# Redesigning a minibinder against a ZPR1-type zinc finger protein

The target is the zinc finger ZPR1-type domain-containing protein from *Ignisphaera aggregans*.

Target sequence: MYHQSISLLSKQTILCPKCRNEAEITISEYSTQYEDIVIVSLKCSYCGHRKSDIIPIISESIEKCIEVEVKRPEDLNTLLYIPQDTTISIPEIGIEVDFRELTLGSYVTIDGILLEIAEKTRIICSDQKLADSCTSILQIFNDIFSGNIKPLTIRLTNPYGGVRVVNTYRENYRKKC

Starting binder sequence: MENSESREKEEAKKRIVRRFKKFLKSEESVELFEKMLDKMTIRELNAFYAIAIAAYGGKPTEEDINELVRRILEESRQ

Predicted starting complex, target first:
């Protein structure tokens, strides 16, 4: 039986990373069905700098590389925690991206990652100089989202570790890659 | 068997040291950092980690680290 709850909200002051005036940070802890998290909200009234993030409380994974196999529809629902400085690669189609460029939160599903990569690929492929080289890649994404999944490997690497599978419905990943 | 609260604190401290010691300029600074973390509760350690990631993008300067440590310890003692 899982129980979601808010635990103690606290406030902290820091020097604003943008302007160095006093800024306020609000910290809220939550217990979820998967793991305990902290929601952080930074607000600087001097320069208007704002930042929010969701940080896991649990012992950080030391794994620097995880590969997730996508070959069934339920694999698309695999939930990951991905530090923002992670590299994502899909070797079968030669794609490599910096996770920060996807503009996604660190808790993300495989299908969320693939949708963002597909959108960026579509933009690149609209450039006539590159259009013929990426048509087959776009078809692979279309097939996946229509349920005709060609097997792909989603490789997540981070030199500081921290990548991990939060929830999955199959034994569809491996570590130490 | 070890106390689960003590184990949680040790793991939180290890996470912090592993992630941030490279931003400290000397082994002496790392040793001081570790000693200051020993003074924190598990909740303060979690707060330090979360703030360092969220506010500084996980790349605080040594000054940022020292100031955050000081602020957390001072406010908890009020």

Every structure and binding outcome described here is a computational prediction, not a measurement.

## Step 1: Binder positions 47 and 71

Ala47→Asn with Arg71→Ile is predicted to be very harmful. In the starting design, Arg71 on helix 4 hydrogen-bonds to target Thr13, lies against Ile14 and forms a salt bridge with Glu22. Isoleucine can make neither polar link. On helix 3, asparagine puts an amide beside the target's nonpolar Ile27. The variant has no reliable pose, and either change could be responsible.

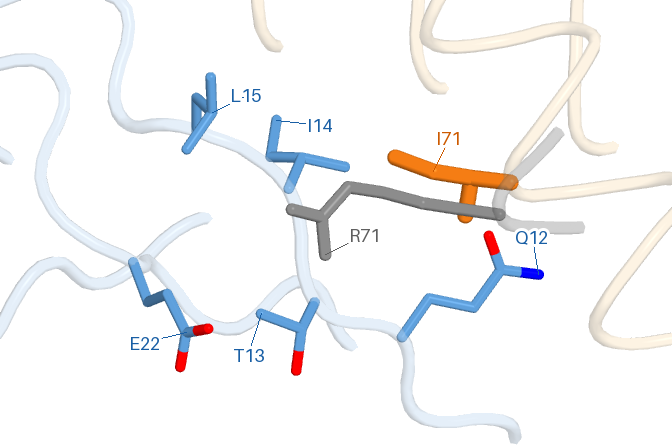
Arg71→Ile near target Thr13, Ile14 and Glu22, with the old side chain gray, the new one orange and target residues blue. Only one of the repeated predictions is pictured each time, with dashes for its possible hydrogen bonds; the discussion ignores those that don't recur across predictions.

## Step 2: Binder positions 11, 54 and 72

With Glu11→Leu, Ala54→Pro and Ile72→Gln, the binder is far less likely to bind, by the model. Glu11 and Ile72 only graze target Ser59 and Gln12, respectively, whereas Ala54 rests on target Val40. Proline lacks a backbone amide hydrogen and may distort helix 3, making it the main suspect.

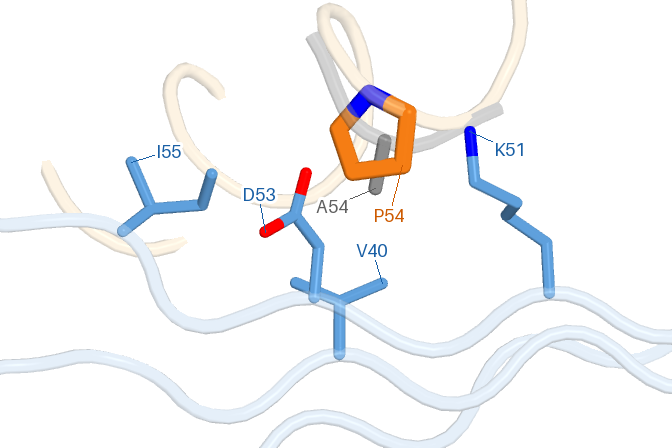
Ala54→Pro, laid onto the earlier pose, near target Val40, Asp53 and Ile55.

## Step 3: Binder positions 22 and 55

Lys22→Arg and Ala55→Asp together are predicted to do severe harm. Lys22 on helix 1 leans on target Tyr160, and arginine keeps its charge and long reach. Ala55 on helix 3 faces a hydrophobic patch of target Ile14, Pro17, Ile25 and Leu42. Burying a carboxylate there would be costly, which may explain why no convincing complex emerges.

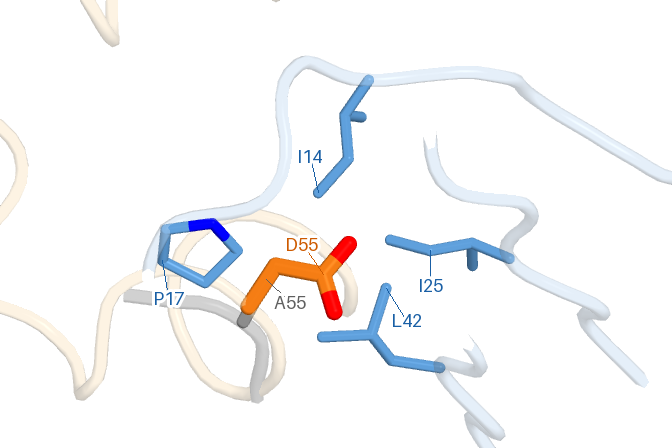
Ala55→Asp, laid onto the earlier pose, among target Ile14, Pro17, Ile25 and Leu42.

## Step 4: Binder positions 53 and 56

Ile53→Leu plus Tyr56→Phe leaves the design less likely to bind, by the model. These helix 3 residues still meet target Ile55 and Pro17, respectively, and binder Arg71 even gains a hydrogen bond to the backbone of target Thr13. One change shifts a branch and the other removes a hydroxyl, but the contacts do not explain the decline.

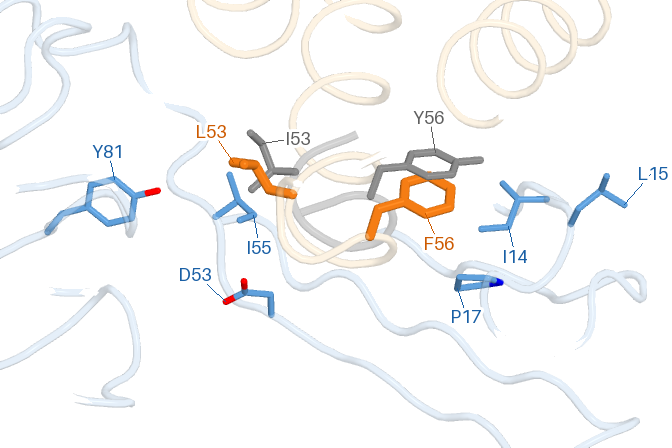
Tyr56→Phe and Ile53→Leu near target Leu15, Pro17 and Ile55.

## Step 5: Binder positions 18, 51 and 72

The combination of Arg18→His, Ile51→Ser and Ile72→Tyr is predicted to be strongly harmful. Arg18 and Ile72 hardly reach the target, but Ile51 on helix 3 nestles against target Gln12, Ile25 and Ile27. A small, polar serine would leave that surface poorly covered, a plausible cause among the three.

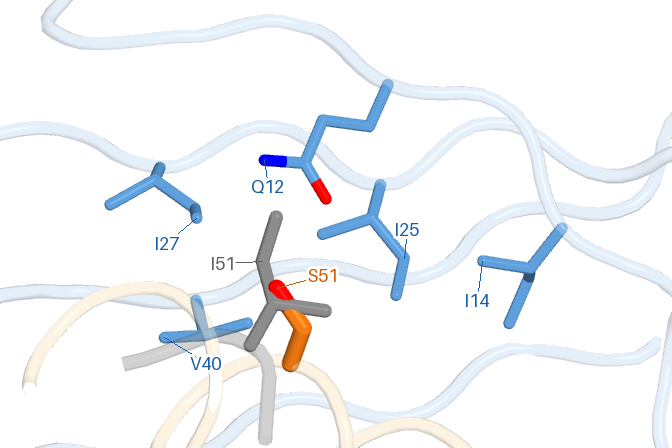
Ile51→Ser near target Gln12, Ile25 and Ile27.

## Step 6: Binder positions 63 and 64

Glu63→Ala and Asp64→Trp make binding much less likely, by the model. Both original residues, on helix 4, form salt bridges with target Arg20. The changes remove that charge pairing and add a bulky ring, and the binder no longer docks reliably. Acidic character probably matters here, though the ring might also clash.

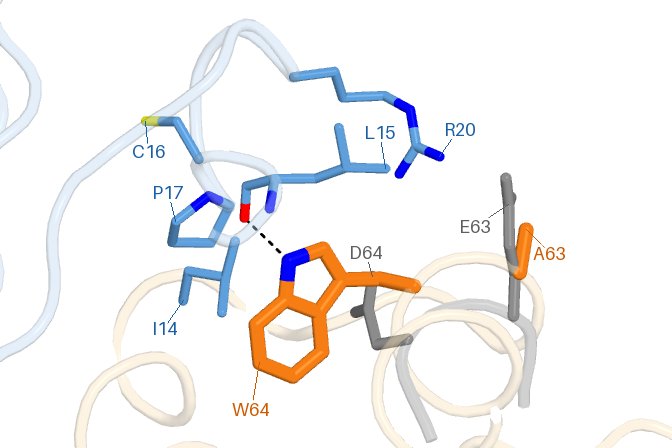
Asp64→Trp and Glu63→Ala near target Leu15, Pro17 and Arg20.

## Step 7: Binder positions 55 and 71

For Ala55→Gly with Arg71→Gln, the predicted harm is large. Glycine withdraws the methyl group facing the target's hydrophobic patch and tends to loosen helices. Glutamine can hydrogen-bond, but it is shorter than arginine and cannot form the salt bridge with target Glu22. The two losses cannot be separated.

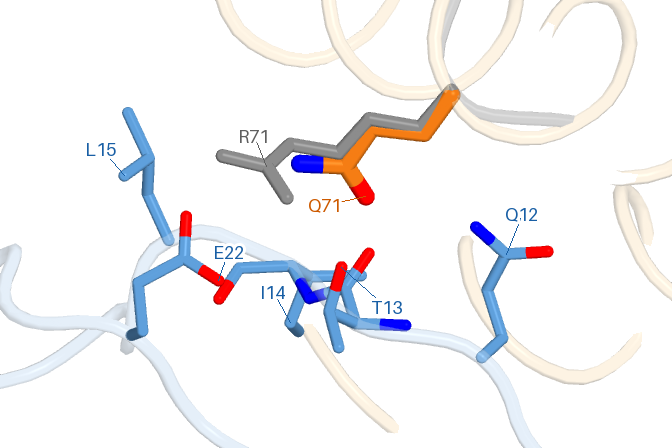
Arg71→Gln, laid onto the earlier pose, near target Thr13, Ile14 and Glu22.

## Step 8: Binder positions 15 and 55

Arg15→Val with Ala55→Val is predicted to be helpful, and this variant becomes the running best. Val55 presses against target Ile14, Pro17 and Leu42, which alanine only brushed. Alongside the aspartate and glycine variants, this suggests that the patch favors nonpolar bulk.

On helix 1, Arg15 hydrogen-bonded to the backbone of target Pro56, Ile57 and Ile58. Val15 gives up those bonds and lies against the side of Ile58. Binder Ala12 and Ile16 join it there, and binder Asn46 bonds to that residue's backbone, while binder Ile51 loses touch with target Gln12. The smaller side chain may let the target's loop settle against the helix, though neither valine is tested alone.

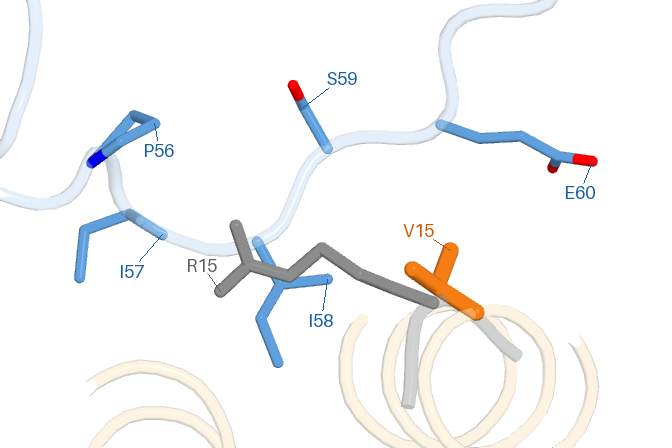
Arg15→Val beside the target stretch from Pro56 to Glu60.

## Step 9: Binder positions 12 and 45

After Ala12→Glu and Leu45→Ser, the model finds the design far less likely to bind than the running best. Ala12 touches target Ile58, and Leu45 on helix 3 sits just at its edge. Both replacements are polar, so they probably spoil the greasy surroundings of that isoleucine.

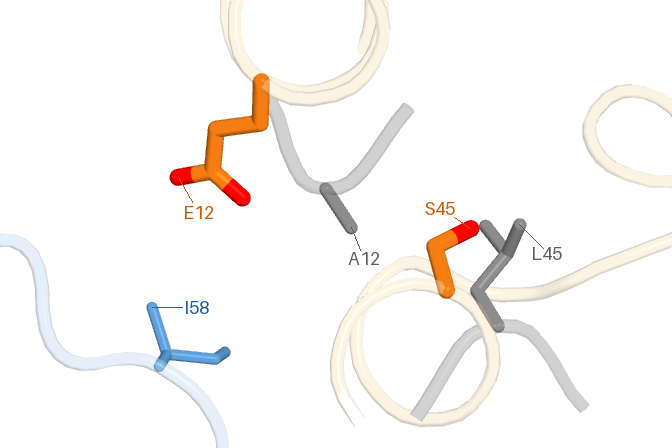
Ala12→Glu and Leu45→Ser around target Ile58.

## Step 10: Binder positions 50, 71 and 75

Ala50→Leu, Arg71→Lys and Glu75→Asp are together predicted to be highly harmful. Ala50 on helix 3 fits against target Val38 and Ile55, where leucine may be too large. On helix 4, Arg71 bonds to target Thr13 and Glu22, and Glu75 now bonds to target Ser10. Their replacements keep the charges but shorten the reach, so either crowding or lost bonds could be at work.

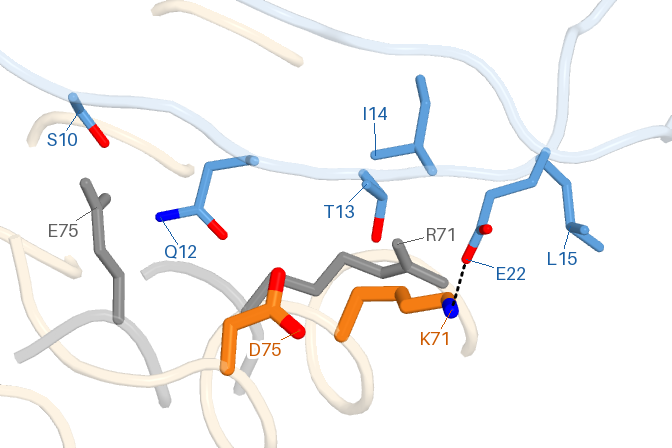
Arg71→Lys and Glu75→Asp near target Ser10, Thr13 and Glu22.

## Step 11: Binder positions 35 and 47

Lys35→Glu with Ala47→Ile is predicted to be harmless, with no clear gain, so the running best stays. Position 35 on helix 2 makes no lasting contact with the target in either form. Ile47 reaches target Leu8 and Ile27, showing room for a larger nonpolar group, although added contact need not improve a design.

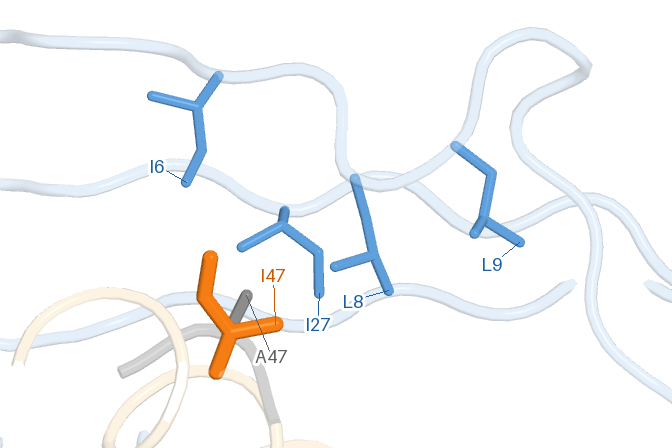
Ala47→Ile near target Leu8, Leu9 and Ile27.

## Step 12: Binder positions 22 and 53

Lys22→Arg and Ile53→Met make the design more likely to bind, by the model, and both are carried forward. Arg22 keeps the lysine's hydrogen bond to target Tyr160, rests against that residue and adds a salt bridge with target Asp85. The long, flexible Met53 holds on to target Ile55 while extending to Pro83.

Nearby, binder Arg19 gains a bond to the backbone of target Gly161 and binder Lys59 meets target Arg100, while binder Ala54 leaves target Asp53. Since Arg22 is acceptable here, Asp55 looks the likelier problem in step 3.

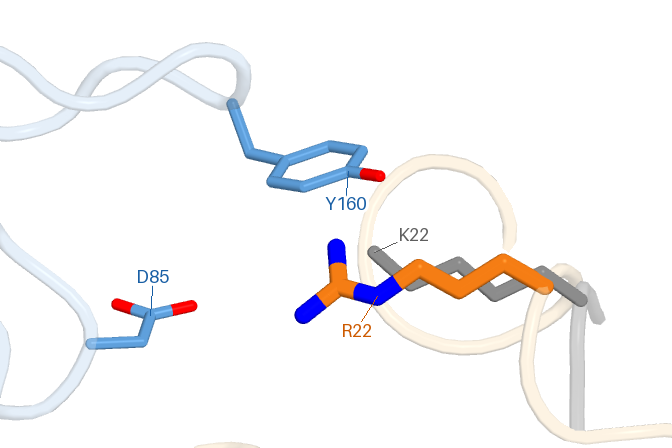
Lys22→Arg beside target Asp85 and Tyr160.

## Step 13: Binder positions 19, 43 and 49

Binding becomes far less likely, by the model, with Arg19→Leu, Arg43→Met and Tyr49→Ile. Arg19 on helix 1 links target Asp85, Tyr160 and Gly161. On helix 3, Arg43 pairs with target Glu29, and Tyr49 covers target Ile55 and Ile58. The replacements strip away both the charges and the broad ring, leaving no trustworthy pose and no single culprit.

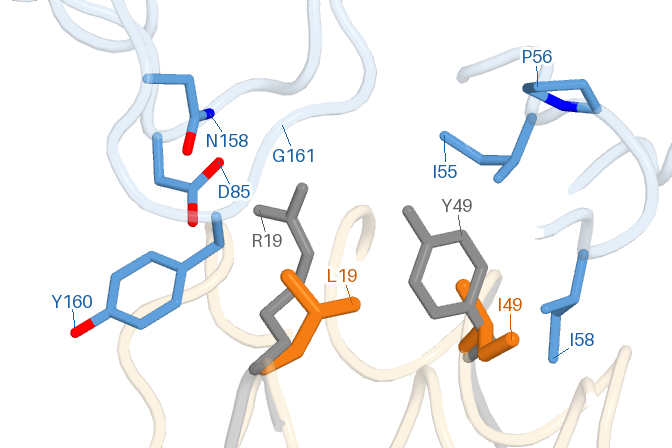
Arg19→Leu and Tyr49→Ile, laid onto the earlier pose, near target Ile55, Ile58, Asp85 and Tyr160.

## Step 14: Binder positions 47, 55 and 67

Ala47→Val, Val55→Gly and Glu67→Met are predicted to be very harmful as a set. Ala47 and Glu67 make only glancing contacts, and position 47 has already accepted isoleucine. Suspicion therefore falls on glycine, which would vacate the space against target Ile14, Pro17 and Leu42.

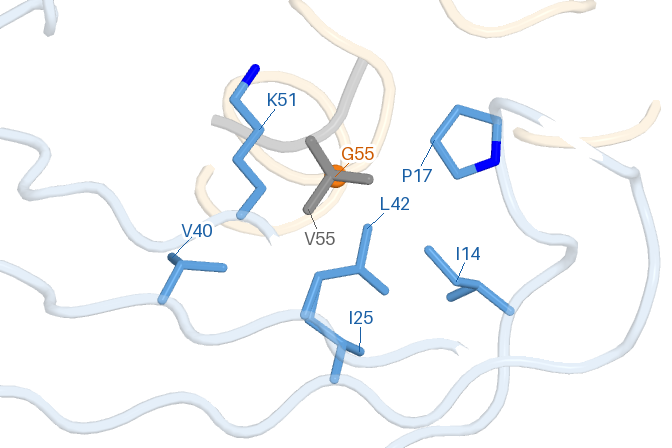
Val55→Gly near target Ile14, Pro17 and Leu42.

## Step 15: Binder positions 11, 53 and 67

With Glu11→Leu, Met53→Leu and Glu67→Asp, the design is about as likely to bind as the running best, by the model, and is not kept. Leu11 removes a negative charge next to target Glu60, and Asp67 touches target Leu15. Binder Glu75 gains bonds to target Gln12 and Thr13, but Leu53 falls short of target Pro83. Gains and losses may cancel. The result also hints that Phe56 mattered more than Leu53 in step 4.

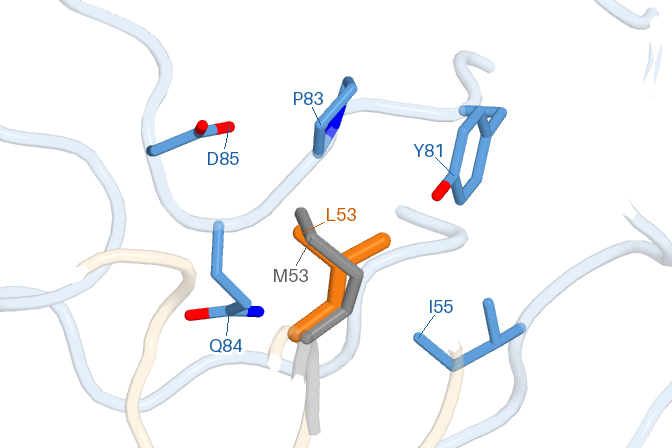
Met53→Leu near target Ile55, Tyr81 and Pro83.

## Step 16: Binder positions 51 and 58

The model predicts that Ile51→Val with Gly58→Leu is harmful. Val51 still meets target Ile25 and Ile27, with one carbon fewer. Leu58, in the loop after helix 3, pushes against target Asp85 and Arg100. Meanwhile, binder Arg22 loses its salt bridge with Asp85 and binder Met53 slips off target Pro83. Crowding at the loop could be responsible, as could thinner packing at position 51.

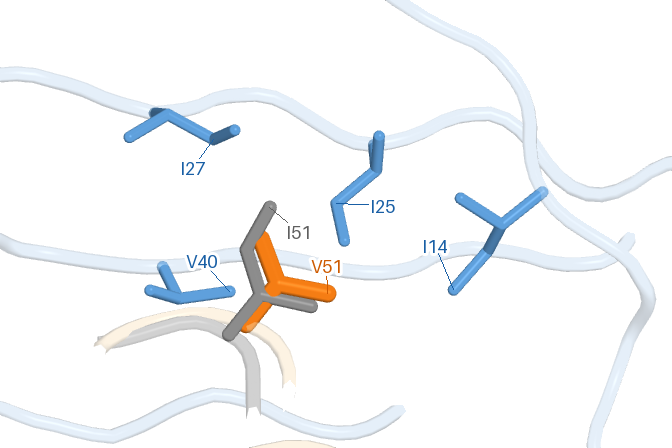
Ile51→Val near target Ile25, Ile27 and Val40.

## Step 17: Binder positions 11 and 43

Glu11→Gln and Arg43→Gln are predicted to be harmless but no real help, and neither is retained. Gln11 stays against target Glu60 without repelling it, and binder Glu75 picks up bonds to target Thr13. Gln43 loses the salt bridge with target Glu29 and only skims Leu8. That bridge appears dispensable, which points toward positions 19 and 49 in step 13.

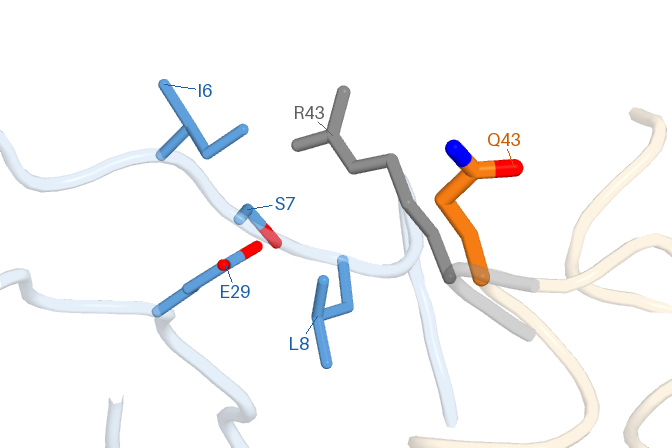
Arg43→Gln near target Leu8 and Glu29.

## Step 18: Binder positions 11, 47 and 67

Glu11→Val, Ala47→Met and Glu67→Phe yield a design that is more likely to bind, by the model, and it becomes the running best. Glu67 on helix 4 scarcely reached target Leu15, whereas the phenylalanine ring spreads across Thr13, Ile14, Leu15 and Glu22. Met47 settles on target Ile27, and Val11 meets target Glu60 without a like charge.

Binder Ile51, Ile72 and Glu75 gain contact with target Gln12, although Val55 leaves target Leu42 and Arg71 loses a bond to target Thr13. Similar changes at positions 11 and 47 brought no clear gain earlier, so Phe67 is the likeliest contributor, though it is not isolated.

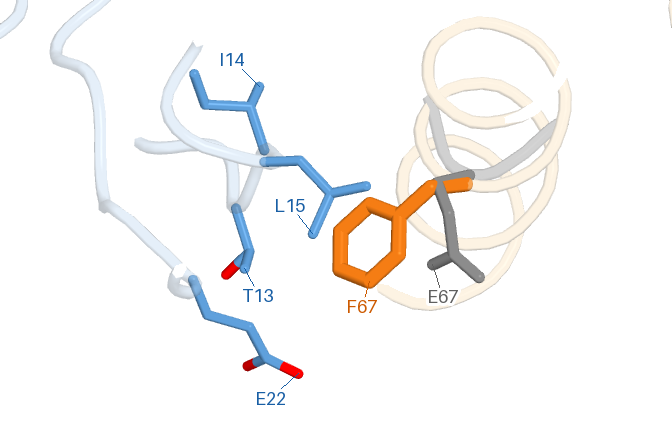
Glu67→Phe near target Thr13, Ile14, Leu15 and Glu22.

## The resulting design

The step 18 design is the overall best. It is far more likely to bind than the starting design, by the model, and its interface is predicted with confidence. It carries Glu11→Val, Arg15→Val, Lys22→Arg, Ala47→Met, Ile53→Met, Ala55→Val and Glu67→Phe.

Final binder sequence: MENSESREKEVAKKVIVRRFKRFLKSEESVELFEKMLDKMTIRELNMFYAIAMAVYGGKPTEEDINFLVRRILEESRQ

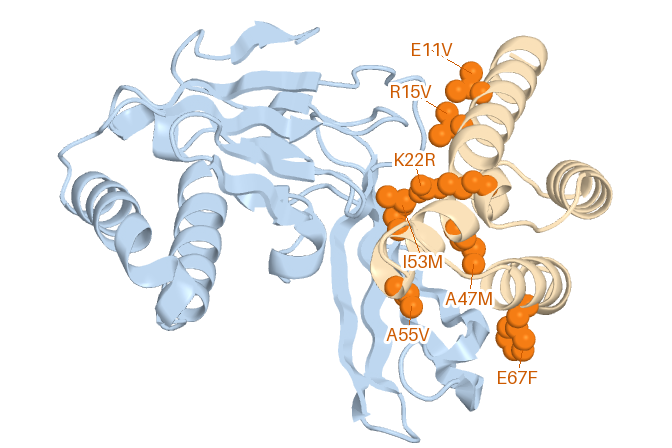
The final complex, with the target pale blue, the binder pale orange and side chains that differ from the start as orange spheres.

## What this target wants from a binder

The predictions favor a nonpolar face on binder helix 3, sized to the target's strands. Small alanines at 50 and 54 sit on target Val38, Val40 and Ile55. Ile51 and Met47 cover target Ile27, Met53 reaches target Pro83, and Val55 and Tyr56 meet target Pro17. Binder Ala12, Val15, Ile16 and Tyr49 supply hydrophobic surroundings for target Ile58, and an aromatic ring at binder position 67 suits the strand around target Leu15.

Around this core, the favored designs match the target's charges. Binder Arg19 and Arg22 face target Asp85 and Tyr160, binder Glu63 and Asp64 face target Arg20, and binder Arg71 faces target Glu22. Binder positions 11, 35 and 43 appear more forgiving.

Because the changes came in groups, the cautions are inferences. The predictions disfavor glycine or aspartate at binder position 55, proline at 54, smaller side chains at 51, extra bulk at 50 or 58, polar groups around target Ile58, and loss of the charged partners for target Arg20, Glu22 and Asp85.